# Designing a minibinder for a response regulator receiver

The target is a response regulator receiver from Bacteroidota, possibly one domain of a larger protein. The binding site is a largely helical surface, bordered by loops, that mixes hydrophobic and charged side chains.

Target sequence: MRNLKNLLVDDDEISLMLSEMMFEKDSFFEEPKKFLDGTYALEYLKQDYSDDKTYAIILDINMPLMNGWEFLESIEPFVSAQNTYVFMLSSSSDQSDIEKSNTIDLVKGYFTKPLQTEHLNKIQELINK

Starting binder, 84 residues: SEDRKTLLKLAKIVKKGRKKVKKGIDDLEEIKEMKKEIKEYIKIVKKYVGKEGYPYYQTILELFEDILEELEELEEEMKKKKKQ

Modelled complex:
Amino acid sequence: MRNLKNLLVDDDEISLMLSEMMFEKDSFFEEPKKFLDGTYALEYLKQDYSDDKTYAIILDINMPLMNGWEFLESIEPFVSAQNTYVFMLSSSSDQSDIEKSNTIDLVKGYFTKPLQTEHLNKIQELINK
Amino acid sequence: SEDRKTLLKLAKIVKKGRKKVKKGIDDLEEIKEMKKEIKEYIKIVKKYVGKEGYPYYQTILELFEDILEELEELEEEMKKKKKQ
Repeated sequence: MRNLKNLLVDDDEISLMLSEMMFEKDSFFEEPKKFLDGTYALEYLKQDYSDDKTYAIILDINMPLMNGWEFLESIEPFVSAQNTYVFMLSSSSDQSDIEKSNTIDLVKGYFTKPLQTEHLNKIQELINK
Repeated sequence: SEDRKTLLKLAKIVKKGRKKVKKGIDDLEEIKEMKKEIKEYIKIVKKYVGKEGYPYYQTILELFEDILEELEELEEEMKKKKKQ
């Protein structure tokens, strides 16, 4: 496994806390980095990004200041879809959001909150392929 | 809302429980007592499954059940060692 970096980006404190615990209980995943704000996650990624690392980013859509779509637009110029796996995590299964996510190469999946074991299994499958 | 306060309280409780198990418990009586507490939280959380915020209560329930399973494994290991 190349240096796997797990990022949780979500303005909901409860969602972040529960998602973190789901990651920590799975032996495949390392402890995730939590961000309550897309702008802090963006700053972290600008400093940390390397083609030699693998990134799994769990990204909430509806956030104040910088929503999930704006976050994706901001990182797209400097990350590669080859080593960066974005999974949208939304409180709703809005069909237009699902369709939009399917047009973005960085986005590898769309999950409805809360983060579940089956989502983590899917993430592991995709990264290991 | 009161549901969010309850969710936050339960999420913090399960987080504390996970930290304690992760640190390790080397006292059989402490494990037994913690199992009783976790079983009570499972009963409490099950009352909320299906209410507003349902997806989060299901996650909290799963996390408590994982703690209970880990405690049961630790208890079995310690019983075997103490018999020897």

All structures and binding changes here come from a computational model's predictions, not from measurements. Each trial edits the template, the best design so far, and is compared with it.

## Trial 1

Binder Thr59, in helix 3, packs against target Leu18, Met22 and Pro114. What does T59V do?

Result: The variant is predicted to bind more tightly and becomes the template. Valine keeps the same partners. Replacing a hydroxyl with a methyl probably suits these nonpolar surroundings.

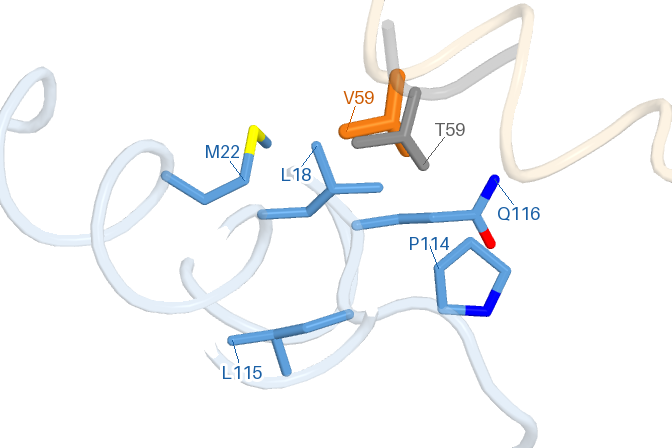
T59V beside target Leu18, Met22 and Pro114, with the old side chain gray, the new one orange and target residues blue. Dashes in these pictures mark polar contacts in a single prediction; a bond that most other predictions lack is treated as absent in the text.

## Trial 2

In helix 1, binder Leu7 contacts target Ile14, while binder Ala11 grazes target Met17, Leu18 and Met21. How does L7H+A11K fare?

Result: Predicted binding is far weaker, and the model finds no reliable pose. Polar groups may be unwelcome on this hydrophobic patch, though neither edit can be blamed alone.

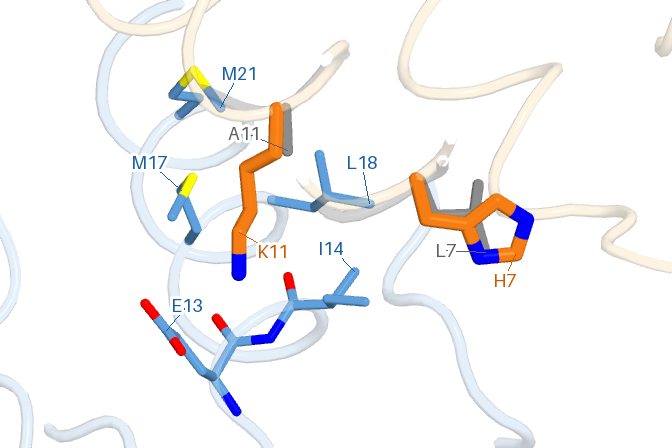
L7H+A11K laid onto the template's pose, near target Ile14, Met17, Leu18 and Met21.

## Trial 3

Binder Leu63, in helix 3, rests on target Met21, Met22 and Lys25. What follows from L63N?

Result: The design is predicted to bind much more weakly. Asparagine retains only Met21, and other packing loosens too. A polar amide is probably a poor cover for the methionines.

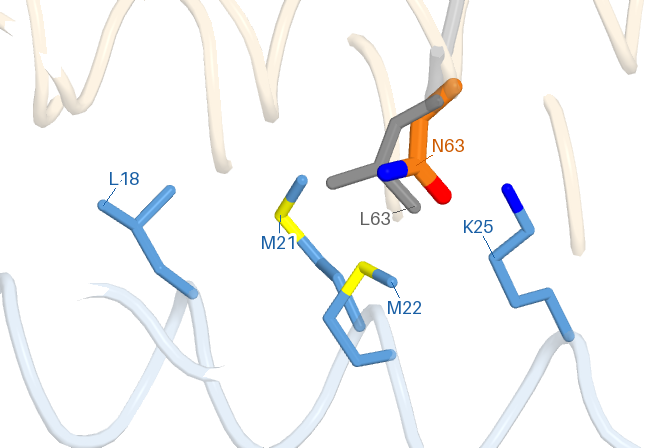
L63N with target Met21, Met22 and Lys25.

## Trial 4

Binder Arg4, in helix 1, forms a salt bridge with target Asp12 and touches target Ile14. What about R4K?

Result: Weaker binding is predicted. Lysine keeps Ile14 but loses the bridge, and binder Leu63 slips off target Lys25. These changes alone do not establish the cause.

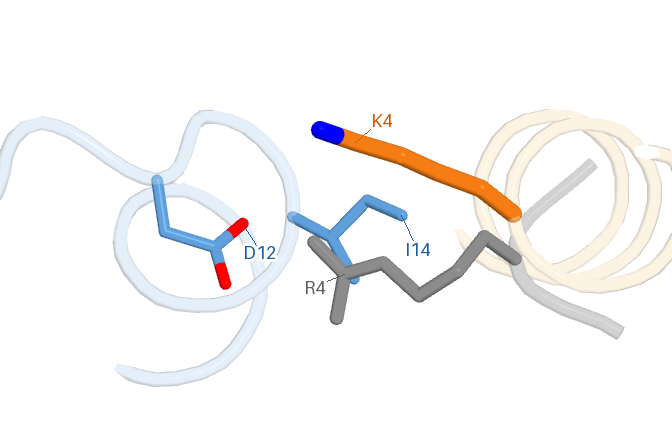
R4K with target Asp12 and Ile14.

## Trial 5

Binder Lys15, in helix 1, lies across target Met17 and Met21, pairs with target Glu20 and sits near the like charge of target Lys34. How does K15I compare?

Result: It is predicted to bind far more weakly. Isoleucine still covers both methionines but offers Glu20 nothing, suggesting that this position needs a polar tip as well as hydrophobic length.

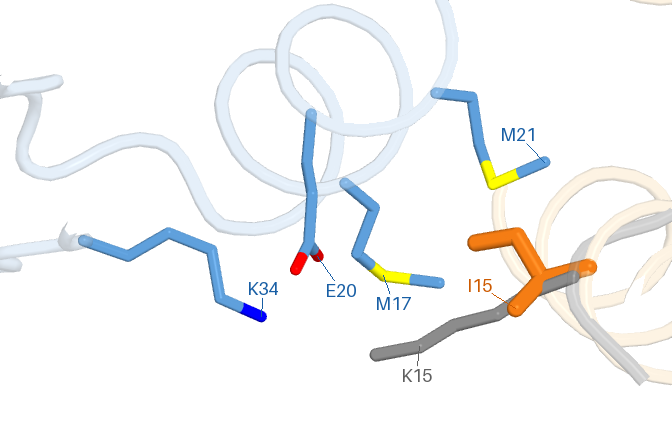
K15I with target Met17, Glu20, Met21 and Lys34.

## Trial 6

Binder Val59 contacts target Leu18, Met22 and Pro114. What happens with V59A?

Result: Predicted binding weakens sharply. Alanine reaches only Pro114, probably leaving a gap over Leu18 and Met22.

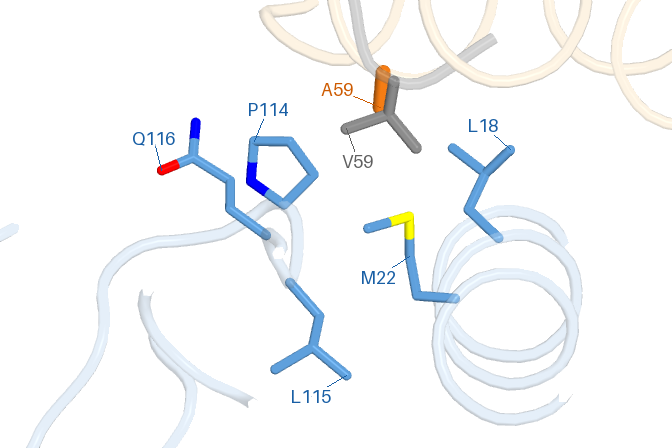
V59A with target Leu18, Met22 and Pro114.

## Trial 7

Binder Lys15 contacts target Met17, Glu20 and Met21, whereas binder Tyr54, in helix 3, has no lasting target contact. What does K15Y+Y54G do?

Result: The pair is predicted to bind more tightly, and both edits enter the template. Tyr15 packs against the same residues and hydrogen bonds to target Glu20 and Lys34. Binder Lys19 and Lys22 also gain salt bridges to target glutamates. Tyrosine plausibly supplies a polar tip without charge repulsion, but its effect cannot be separated from that of Gly54, which stays clear of the target.

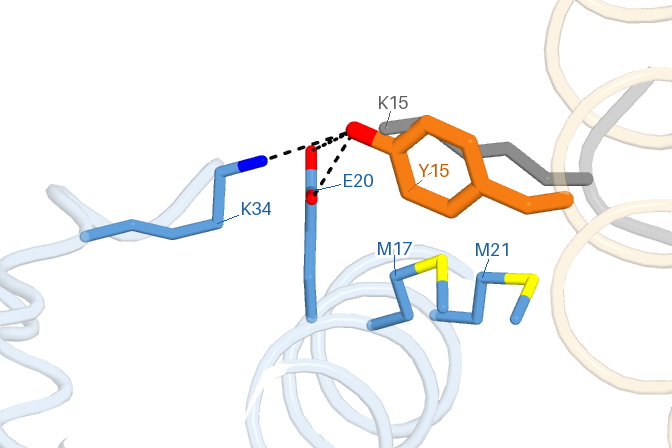
K15Y with target Met17, Glu20, Met21 and Lys34.

## Trial 8

Binder Lys22, in helix 1, forms salt bridges with target Glu24 and Glu31. What is the effect of K22M?

Result: Predicted binding is about the same, so the template stands. Methionine trades the bridges for packing on Glu24. Such ion pairs may contribute little when water competes for them.

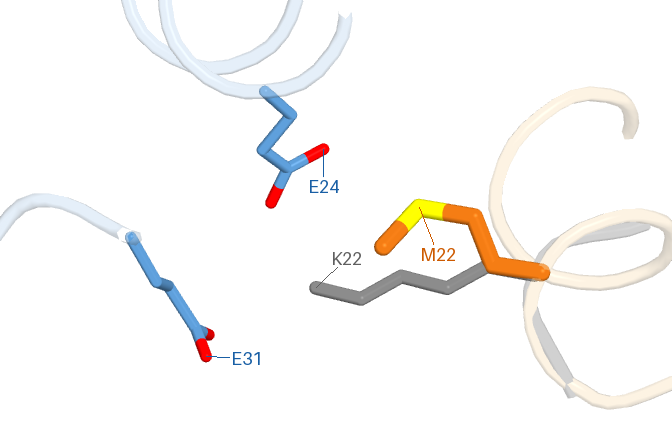
K22M with target Glu24 and Glu31.

## Trial 9

Binder Asp66, in helix 3, only brushes target Lys25. How does D66W fare?

Result: This variant is predicted to bind more tightly and takes over as template. Tryptophan packs on target Glu24 and Lys25, probably covering their side-chain carbons with its broad ring. Binder Arg18 also gains a salt bridge to Glu24, and binder Leu63 reaches target Leu18.

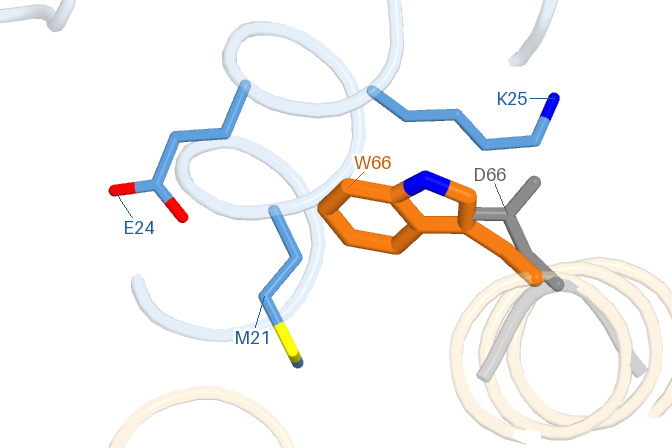
D66W with target Met21, Glu24 and Lys25.

## Trial 10

Binder Arg18, in helix 1, packs on target Met21 and pairs with target Glu24. What does R18H change?

Result: The model predicts similar binding, and the edit is left behind. Histidine keeps Met21 and hydrogen bonds to Glu24, while binder Lys22 loses its salt bridges. A full positive charge seems unnecessary here.

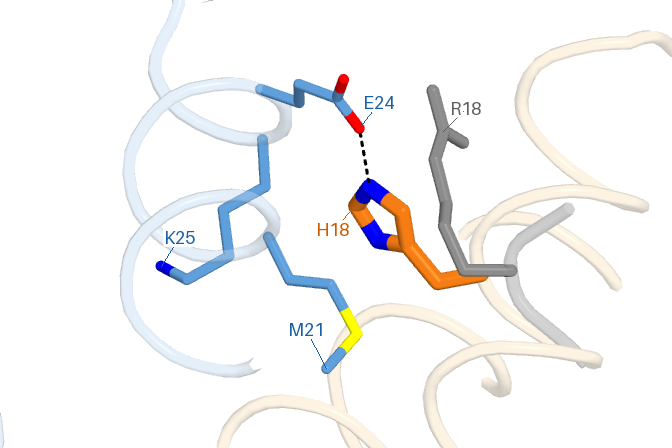
R18H with target Met21, Glu24 and Lys25.

## Trial 11

Binder Ile60, in helix 3, touches target Leu18. What comes of I60L?

Result: With predicted binding essentially unchanged, the template keeps isoleucine. Leucine makes the same contact, so either hydrophobic shape appears to fit.

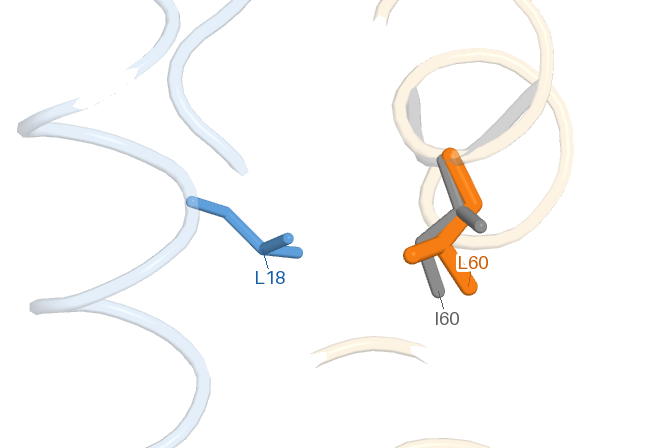
I60L with target Leu18.

## Trial 12

Binder Ala11 lightly touches target Ile14, Met17, Leu18 and Met21, and binder Arg18 contacts target Met21 and Glu24. How does A11F+R18Q compare?

Result: The design is predicted to bind much more weakly. Phe11 packs on Ile14, Met17 and Leu18, while Gln18 keeps Met21 and hydrogen bonds to its backbone but loses Glu24. Binder Arg4 and Lys12 lose their contacts, so the ring may be wedging helix 1 away. Neither edit is tested alone, however.

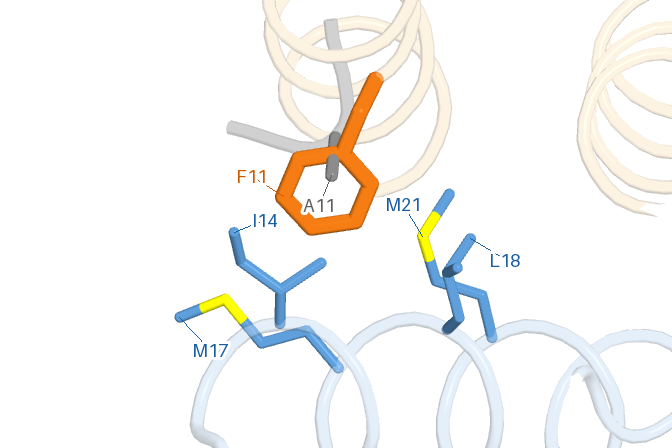
A11F with target Ile14, Met17, Leu18 and Met21.

## Trial 13

Binder Leu63 now packs against target Leu18, Met21 and Met22. What happens with L63Y?

Result: Predicted binding is weaker. Tyrosine keeps those partners, adds target Lys25 and hydrogen bonds to the backbone at Leu18 and Met22, but binder Val59 loses Leu18. The bulkier, more polar residue may disturb a snug fit.

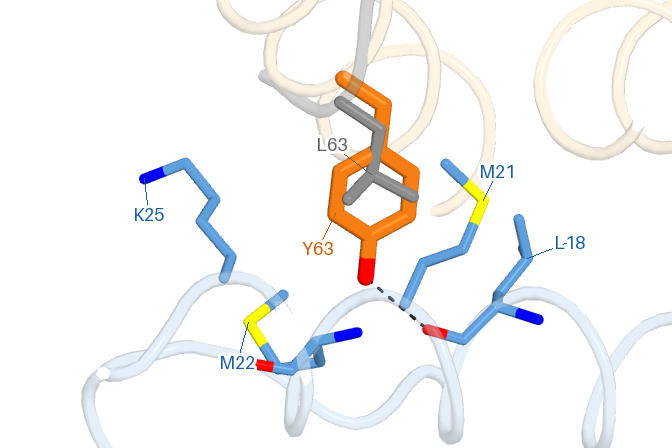
L63Y with target Leu18, Met21, Met22 and Lys25.

## Trial 14

Binder Tyr56, in helix 3, lies against target Ile14, Leu18, Lys113 and Pro114. What does Y56W do?

Result: It is predicted to bind about as tightly, leaving the template as it is. Tryptophan keeps these contacts and adds target Ser15. Either ring seems to cover the patch adequately.

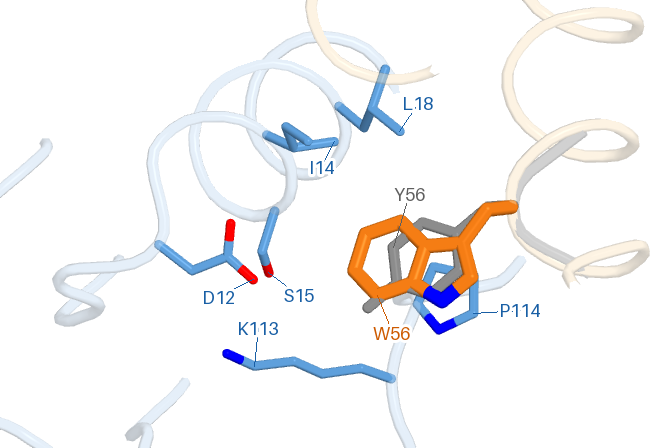
Y56W with target Ile14, Ser15, Leu18, Lys113 and Pro114.

## Trial 15

Binder Arg4 still pairs with target Asp12 and packs on target Ile14. How does R4H fare?

Result: Little change in binding is predicted, and arginine stays. Histidine loses the salt bridge and only skims Ile14, suggesting that these contacts are dispensable in this template.

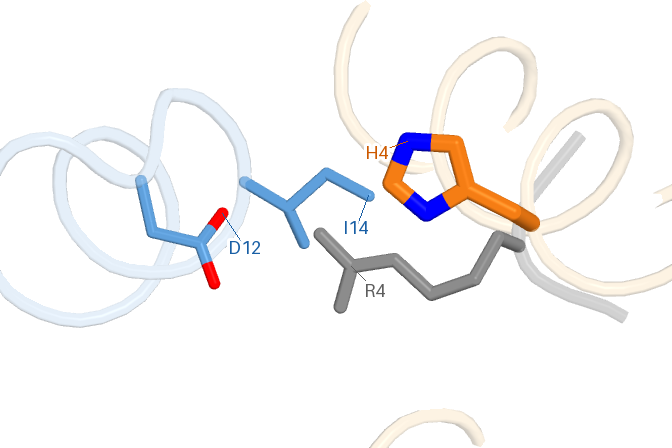
R4H with target Asp12 and Ile14.

## Trial 16

Starting again from binder Arg4 and its contacts with target Asp12 and Ile14, what about R4Q?

Result: Predicted binding again holds level, and the template is unchanged. Glutamine makes no persistent target contact. A lost salt bridge therefore hardly explains the R4K outcome, although that trial uses an earlier template.

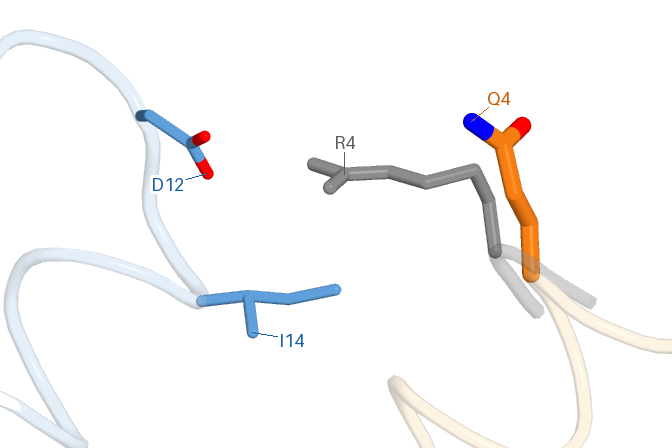
R4Q with target Asp12 and Ile14.

## Trial 17

In helix 3, binder Trp66 packs on target Glu24 and Lys25, while binder Glu70 has no regular target partner. What follows from W66S+E70K?

Result: The variant is predicted to bind more weakly. Ser66 scarcely reaches Lys25, Lys70 finds no partner, and binder Leu63 loses target Leu18. Removing the ring is a likely cause, given Trial 9, but the charge reversal could contribute.

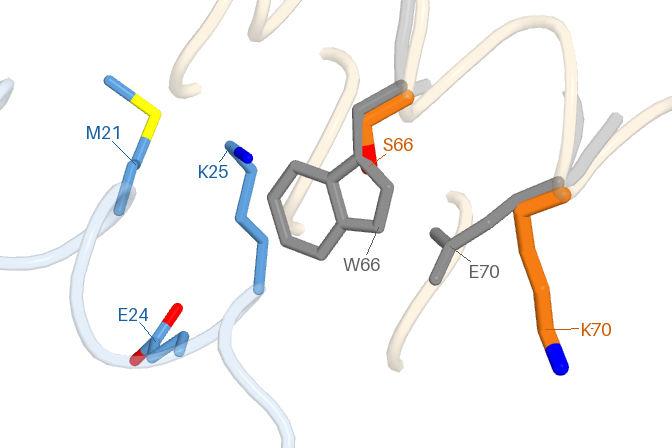
W66S+E70K with target Met21, Glu24 and Lys25.

## The final design and what the target wants

The best design comes from Trial 9 and carries K15Y+Y54G+T59V+D66W. It has a confidently modelled interface and is predicted to bind far more tightly than the starting binder.

Final sequence: SEDRKTLLKLAKIVYKGRKKVKKGIDDLEEIKEMKKEIKEYIKIVKKYVGKEGGPYYQVILELFEWILEELEELEEEMKKKKKQ

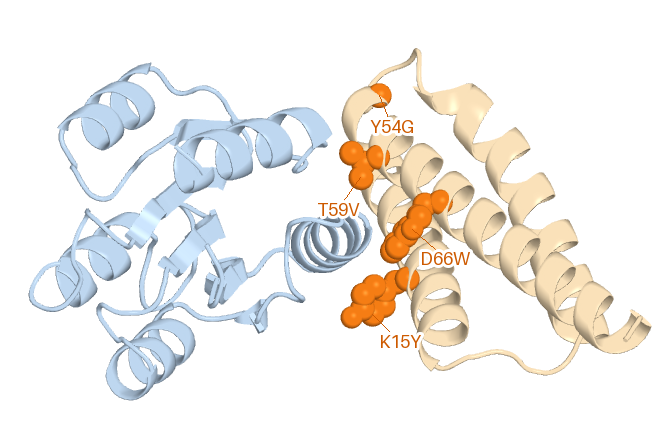
The final complex, with the target pale blue, the binder pale orange and side chains that differ from the start as orange spheres.

The predictions favor closely fitted hydrophobic side chains over target Leu18, Met21, Met22 and Pro114: valine at binder position 59 and leucine at 63, flanked by an aromatic ring at 56 and isoleucine or leucine at 60. Toward the edge, they favor tryptophan at 66 against target Glu24 and Lys25. Position 15 appears to need a side chain that spans target Met17 and Met21 and ends in a polar group for Glu20, as tyrosine does.

The salt bridges from binder positions 4, 18 and 22 look individually replaceable, though lysine at 4 fares worse in an earlier template. The predictions argue against shrinking position 59, placing asparagine or tyrosine at 63, or removing the polar tip at 15. Keeping alanine at 11 also seems prudent, although the evidence comes only from paired edits.